The target is a DUF306 domain-containing protein from Alphaproteobacteria.

Target sequence: MSEPAFLDVRVLALWRDDRTECPLTLDLRIDAHSRRVISHWETFGACDLSGGKCRPFVLRRDGALDFGMCAAEAWRTDLRSVAIKVGERFTVHWNEHDFGVYEIVKVASLGAKS

Starting binder sequence: SVEARARAFLARRLPGISDEEREEFVEVLAQMTQGQFDQFVEATAEWPEEQVLGLVRIMVQLKDQPGWIPSILDLAKTVQELIRARQ

A model of the two together, with the target as the first chain:
Amino acid sequence: MSEPAFLDVRVLALWRDDRTECPLTLDLRIDAHSRRVISHWETFGACDLSGGKCRPFVLRRDGALDFGMCAAEAWRTDLRSVAIKVGERFTVHWNEHDFGVYEIVKVASLGAKS
Amino acid sequence: SVEARARAFLARRLPGISDEEREEFVEVLAQMTQGQFDQFVEATAEWPEEQVLGLVRIMVQLKDQPGWIPSILDLAKTVQELIRARQ
Repeated sequence: MSEPAFLDVRVLALWRDDRTECPLTLDLRIDAHSRRVISHWETFGACDLSGGKCRPFVLRRDGALDFGMCAAEAWRTDLRSVAIKVGERFTVHWNEHDFGVYEIVKVASLGAKS
Repeated sequence: SVEARARAFLARRLPGISDEEREEFVEVLAQMTQGQFDQFVEATAEWPEEQVLGLVRIMVQLKDQPGWIPSILDLAKTVQELIRARQ
């Protein structure tokens, strides 16, 4: 077998309207060929907030970005519906009415040697 | 020590990781107190391997942030509640 069936990747995505505000890092398991998310369970990520803070979240199967029980709200995304490659775009809804378009700018393999 | 317990945990739950990943994961897990480590083990006890691996990988990303351990434990409890609600 010369190629793995899946890849574990870390995605960096930036909001198109302001690439410095709330960059997203998401850790995903993707099909090596189609590059679509294949995990059927919760995955994890983090959001860079202003002031140098980084807030972890769970990406739920239903598209919620859940910041935990201490958070006031969850965001929603359609990331599981797109191919995970540089240049792909997805949406993040911060609430029912407000959303942003994010662009994947980096996809890195996890578990690589230093 | 938490370091010794973390090594045992990783050997049991994530046997397929490289030696380099193992040392990296031991370093972050050993930052927890004994009580925090107990909470982590309890919350993740019934998780599939892929979710345990995913959580520890995010710990490595966040290890330099103040207050990262309570945040991670809160997420672990959130995931456990979701898993139990599906059963």

All structures and binding effects described here were computed, not measured.

## Variant 1: L82E and R86N

Both substitutions lay in binder helix 5, where L82 rested against target E42 and R60, and R86 formed a salt bridge with that same E42. Predicted affinity decreased, so the starting design remained the parent sequence. E82 paired with target R60 but sat close to the acidic E42 and D66, while N86 found no steady partner. Repulsion and the lost bridge probably outweighed the new ion pair.

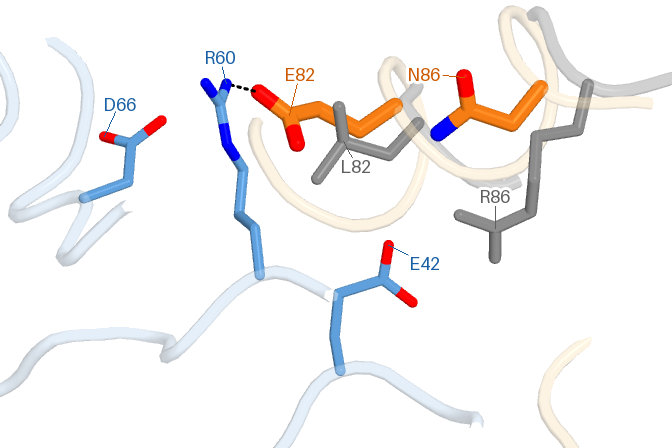
L82E and R86N near target E42, R60 and D66, with old side chains in gray, new ones in orange and target residues in blue. Each close-up shows one of several predicted models, with close polar atoms joined by dashes; the text goes by what most predictions agree on, which may be fewer bonds.

## Variant 2: R57W and S71F

In helix 4, binder R57 formed a salt bridge with target D8, touched L110 and hydrogen-bonded through its backbone to R10. S71, in helix 5, lay against target P56. The two aromatic substitutions were predicted to be strongly deleterious and were dropped. The complex could not be modelled reliably, so lost charge pairing and excess bulk are only possible causes.

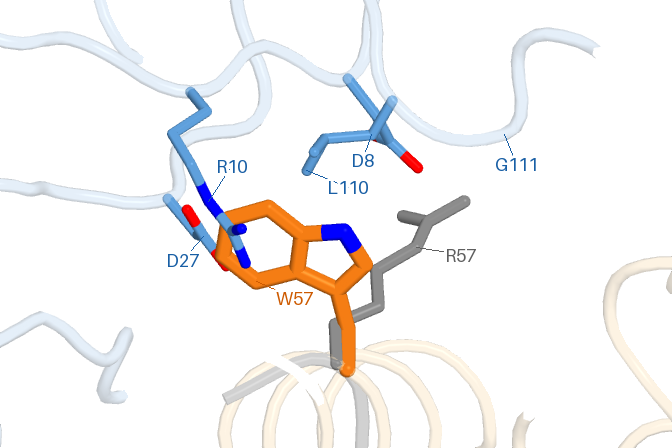
R57W laid onto the parent's pose, with target D8, R10 and L110.

## Variant 3: L55M and D74N

Binder L55 in helix 4 contacted target F44. D74 in helix 5 touched target G68 and M69 and hydrogen-bonded to the backbone of M69 and C70. The pair was predicted to be about neutral, and the parent sequence stayed. M55 still met target F44, whereas N74 only grazed the target loop. The aspartate's hydrogen bonds may have mattered little, or new contacts, such as binder L75 with target F44, may have compensated.

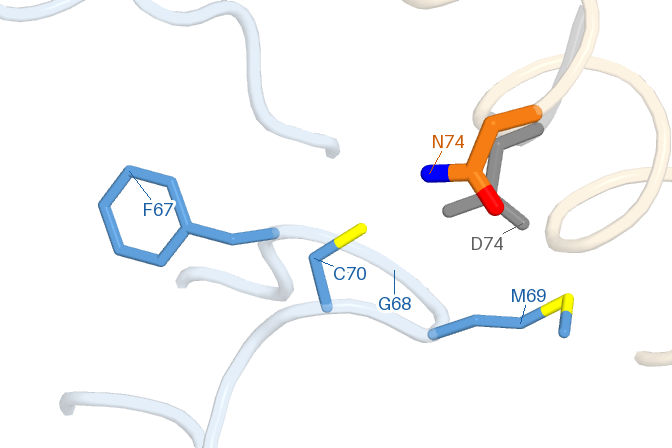
D74N beside target F67, G68, M69 and C70.

## Variant 4: L62M and T78V

L62 in binder helix 4 sat against target C54 and P56, while T78 in helix 5 only brushed target D66, G68 and M69. Predicted affinity increased greatly, and both substitutions entered the parent sequence. M62 kept the same partners, and V78 made only marginal contact with target V58, D66 and G68. The contacts do not explain so large a gain, though flexible methionine and nonpolar valine may have suited these surfaces better.

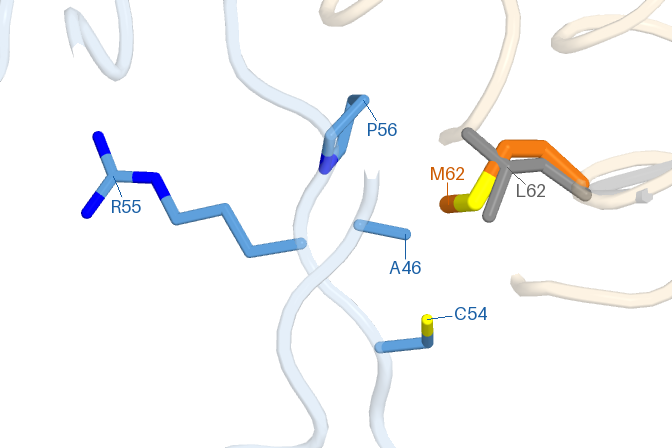
L62M with target A46, C54, R55 and P56.

## Variant 5: I58F and L75Q

Binder I58 in helix 4 covered target F44 and G45, and L75 in helix 5 occupied a hydrophobic patch of target P56, F57, V58 and F67. The variant was far inferior by the score and was set aside. F58 additionally reached target P56, and Q75 hydrogen-bonded to the backbone of target V58, but binder Q51, Q61 and S71 each lost an interaction. The larger ring may have displaced its neighbours, and burying a polar amide may have cost more than its hydrogen bond returned.

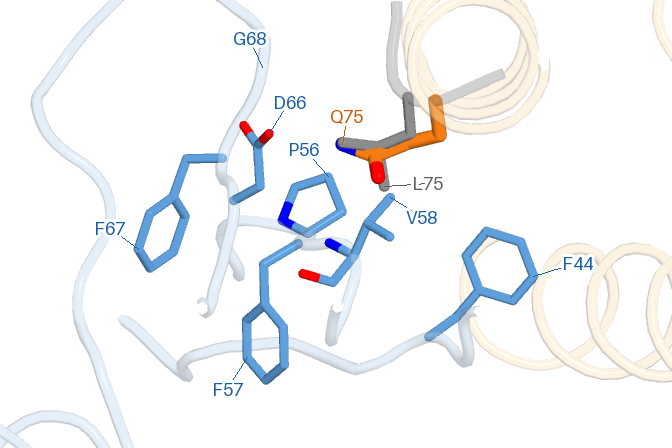
L75Q among target P56, F57, V58 and F67.

## Variant 6: Q51F, Q61D and L75Y

In binder helix 4, Q51 touched target W41 and hydrogen-bonded to E42, while Q61 lay against target R10 and T25. L75 sat on the hydrophobic patch around target P56. Predicted affinity was much lower, and the parent sequence was retained. No dependable binding geometry emerged. Tyrosine may have been too large for the patch, but its effect cannot be separated from the others.

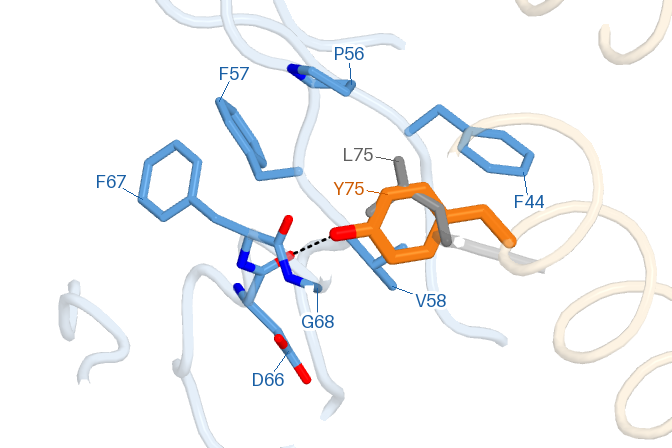
L75Y with target F44, P56, F57 and V58.

## Variant 7: G54A and S71D

G54 in binder helix 4 scarcely reached target F44, and S71 in helix 5 contacted target P56. These substitutions were predicted to be beneficial and were carried forward. A54 now rested on target F44, while D71 kept the P56 contact and added a salt bridge to target K53. Alanine favors a helix more than glycine does and plausibly filled a small gap, although either substitution could have supplied the gain.

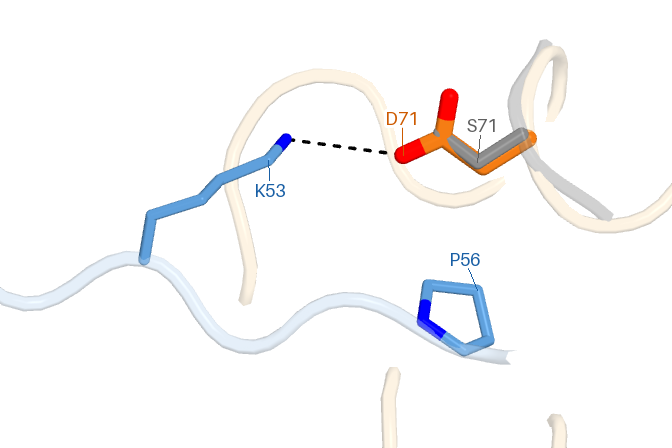
S71D beside target K53 and P56.

## Variant 8: E50D, P66L and E81L

Binder E50 in helix 4 formed a salt bridge with target R29 and touched W41. The backbone of loop residue P66 hydrogen-bonded to target K53, and E81 in helix 5 grazed target M69. Together the substitutions were expected to hurt badly, and none was kept. The binder's placement was too uncertain to assign contacts. A shorter acid might have reached the arginine poorly, and removing proline might have loosened the loop.

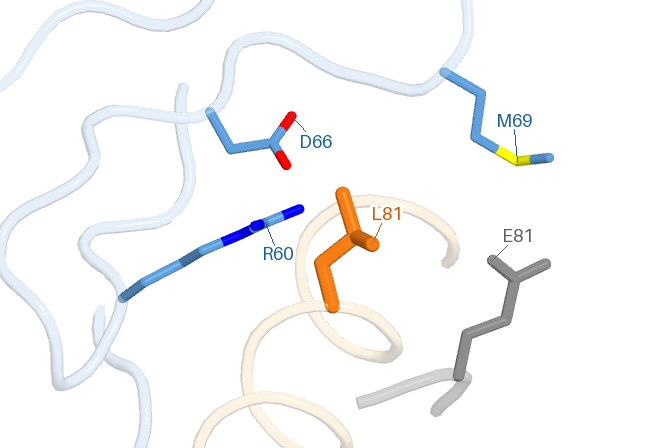
E81L laid onto the parent's pose, with target R60, D66 and M69.

## Variant 9: Q51S, L75Y and R86D

Binder Q51 contacted target W41 and the E42 backbone, L75 met target F44 and P56 through V58, and R86 paired with target E42 while lying near R61. Predicted affinity decreased sharply, leaving the parent sequence unchanged. Again the model gave no trustworthy arrangement. Sharing L75Y with variant 6 strengthened the suspicion of crowding, although an aspartate facing target E42 could also have been repelled.

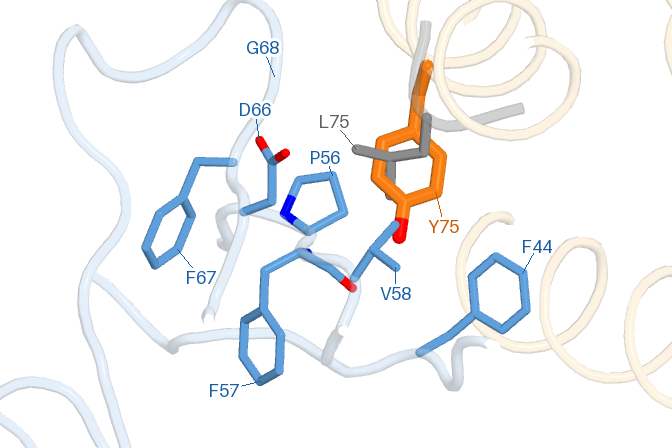
L75Y amid target F44, P56, F57, V58 and F67.

## Variant 10: Q51P, Q61F and L75V

In helix 4, binder Q51 met target W41 and the E42 backbone, and Q61 hydrogen-bonded to target R10 and T25. L75 in helix 5 covered target F44, P56, F57 and V58. Predicted affinity was higher, and this variant became the parent sequence.

P51 stayed against target W41, F61 lay across target R10, T25 and A46, and V75 kept the leucine's partners. Binder V78 also settled onto target V58 and D66. Aromatic packing may have more than replaced the lost hydrogen bonds, and the smaller valine may have let helix 5 fit more closely. Proline was probably tolerated because it sat near the start of its helix. None of the three was tested alone.

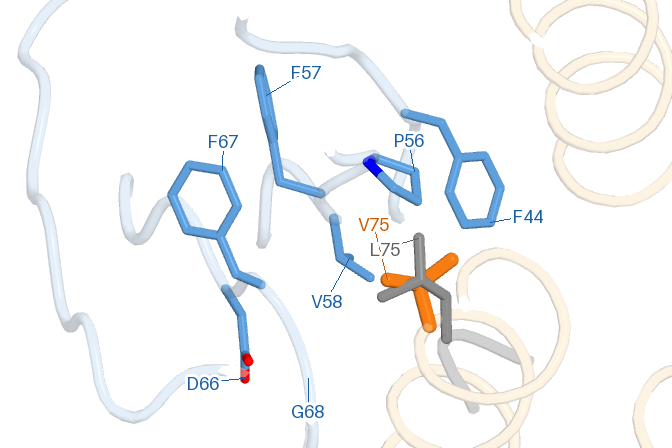
L75V with target F44, P56, F57, V58 and D66.

## Variant 11: L55M, I58K and M62I

Along binder helix 4, L55 touched target F44, I58 covered target F44 and G45, and M62 spanned target C54, R55 and P56. The combination was predicted to be highly deleterious and was discarded. K58 bonded to target T25 and D27 but brought its charge near R10, and I62 reached only target P56. M55 retained its contact and had seemed tolerated in variant 3, so the likelier causes were a charge in a nonpolar site and reduced packing at position 62.

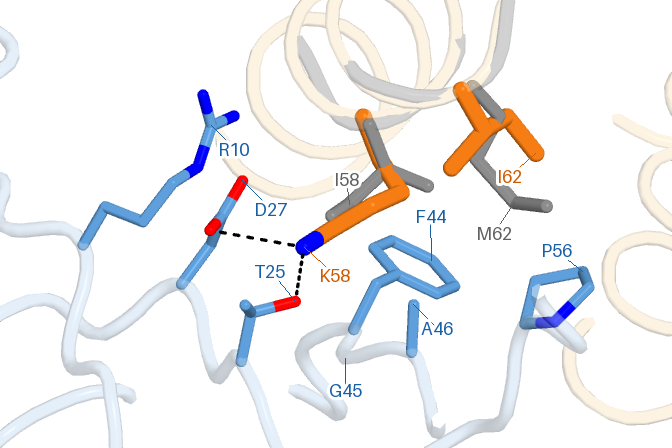
I58K and M62I with target R10, T25, D27, F44 and P56.

## Variant 12: E50Q, A54D and I58V

Binder E50 paired with target R29, hydrogen-bonded to S39 and touched W41. Farther along helix 4, A54 and I58 both met target F44, with I58 also reaching G45. By the score, this variant was far inferior to the parent sequence, which stayed. Q50 held target R29 by a hydrogen bond instead of a salt bridge, D54 placed a charge against target F44, and the new valine lost target G45. Any of these could have contributed.

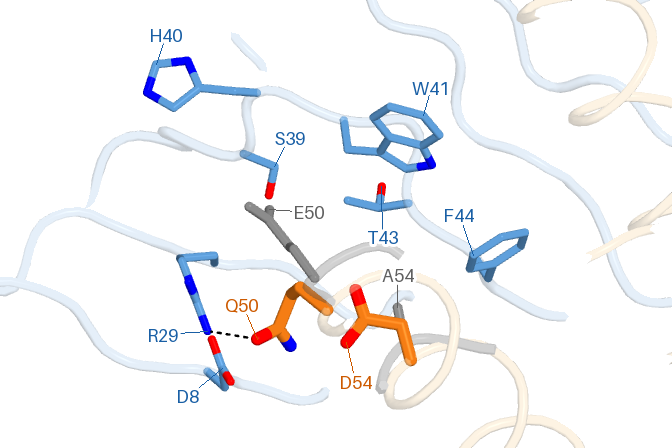
E50Q and A54D near target R29, S39, W41 and F44.

## Variant 13: E50L, I72M and L82Y

Binder E50 engaged target R29, S39 and W41. In helix 5, I72 touched target P56, and L82 touched target E42 and R60. A large decrease in predicted affinity ruled the variant out. L50 kept only packing against target R29, M72 remained on target P56, and Y82 hydrogen-bonded to target R60 and D66 but left E42. Losing the glutamate was a plausible cause, since variants 8 and 12 also lacked it, though always alongside other changes.

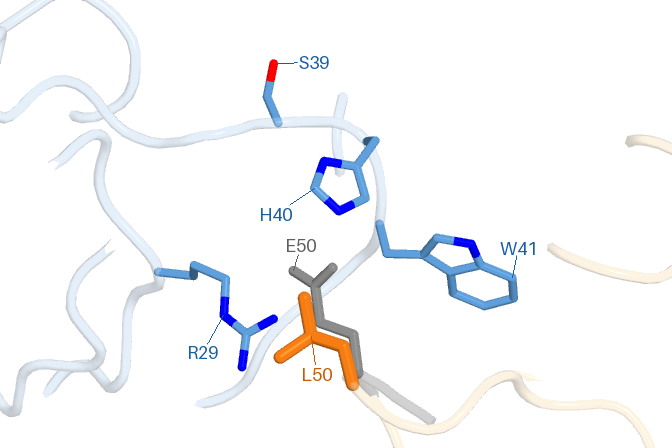
E50L beside target R29, S39, H40 and W41.

## Variant 14: R57Y and Q65L

R57 in binder helix 4 paired with target D8 and contacted R10 and L110, while loop residue Q65 leaned on target C54. These substitutions were expected to hurt greatly and were not adopted. Y57 kept the R10 and L110 contacts and hydrogen-bonded to the backbone of target G111, but lost D8. Because L65 still met target C54, the missing salt bridge was the likelier explanation, consistent with variant 2.

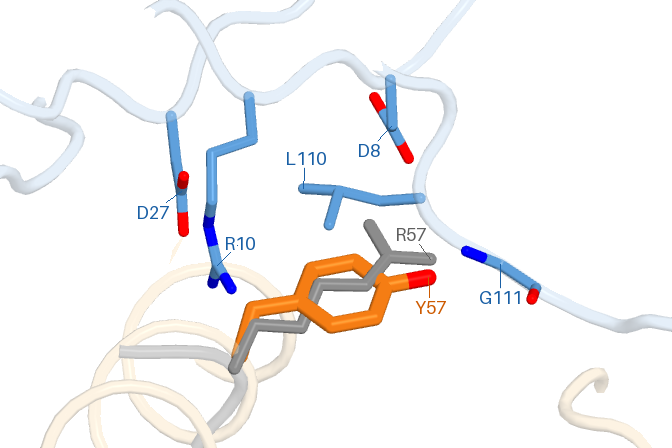
R57Y with target D8, R10, L110 and G111.

## Variant 15: P48V and L55V

Binder P48, in the loop before helix 4, rested on target W41, and L55 within the helix rested on target F44. Predicted affinity was far lower, so the parent sequence stood. Both valines kept those partners, and although binder V78 lost target D66, the contacts explain little. Loss of loop rigidity or valine's weaker preference for helices may have mattered.

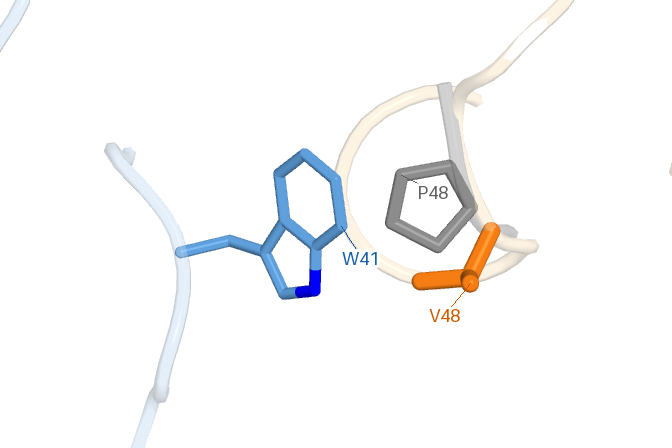
P48V next to target W41.

## Variant 16: I58F and F61Q

In binder helix 4, I58 lay over target F44 and G45, and F61 over target R10, T25 and A46. The pair was predicted to be strongly deleterious and was rejected. F58 extended to target A46 and P56, while the restored Q61 held only target R10. Binder M62 lost target R55, and binder I72 lost target P56. As in variant 5, phenylalanine at 58 appeared to disturb nearby packing, and removing the ring at 61 may have added to the cost.

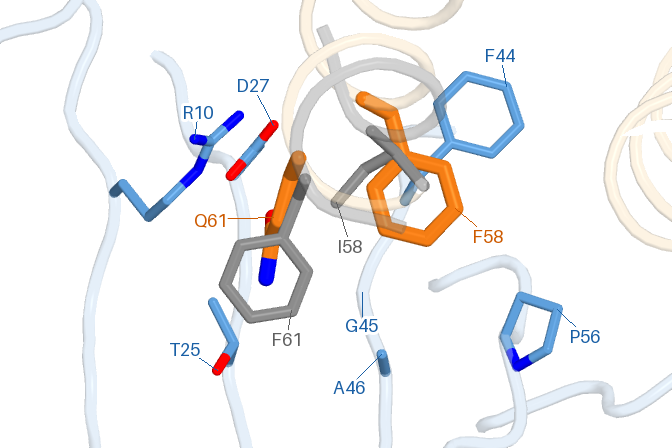
I58F and F61Q with target R10, T25, F44, G45, A46 and P56.

## What the predictions favor

The best design overall was variant 10, which carried Q51P, G54A, Q61F, L62M, S71D, L75V and T78V. Its predicted affinity was much higher than that of the starting design, and its interface was modelled with confidence.

Final binder sequence: SVEARARAFLARRLPGISDEEREEFVEVLAQMTQGQFDQFVEATAEWPEEPVLALVRIMVFMKDQPGWIPDILDVAKVVQELIRARQ

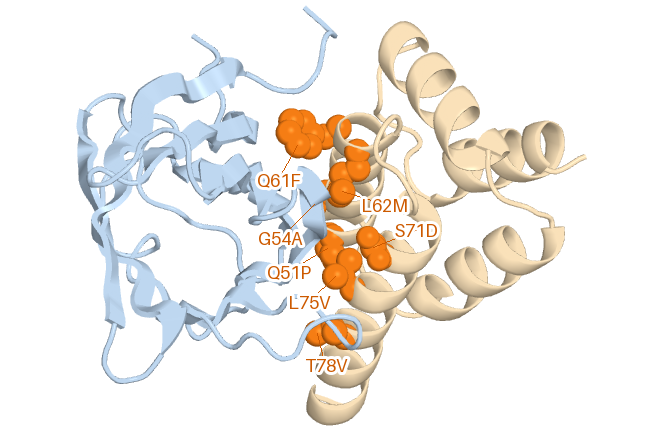
The whole final complex, with the target in pale blue, the binder in pale orange and side chains that differ from the start as orange spheres.

Binder helices 4 and 5 carried the modelled interface, covering the target strands around F44 and P56 through V58. Since substitutions always came in groups, preferences at single positions are inferences. In the centre, the predictions favored closely fitted nonpolar side chains on the binder: alanine at 54, leucine or methionine at 55, isoleucine at 58, methionine at 62, and valine at 75 and 78. Beside these, they favored phenylalanine at 61 and prolines at 48 and 51, the prolines lying against target W41.

Around that centre, they favored complementary charges, pairing binder E50, R57, D71 and R86 with target R29, D8, K53 and E42, respectively. They argued against giving up those pairs, placing an acid near target E42, putting charged or polar groups at binder positions 54, 58 or 75, and fitting aromatic rings into 58 or 75.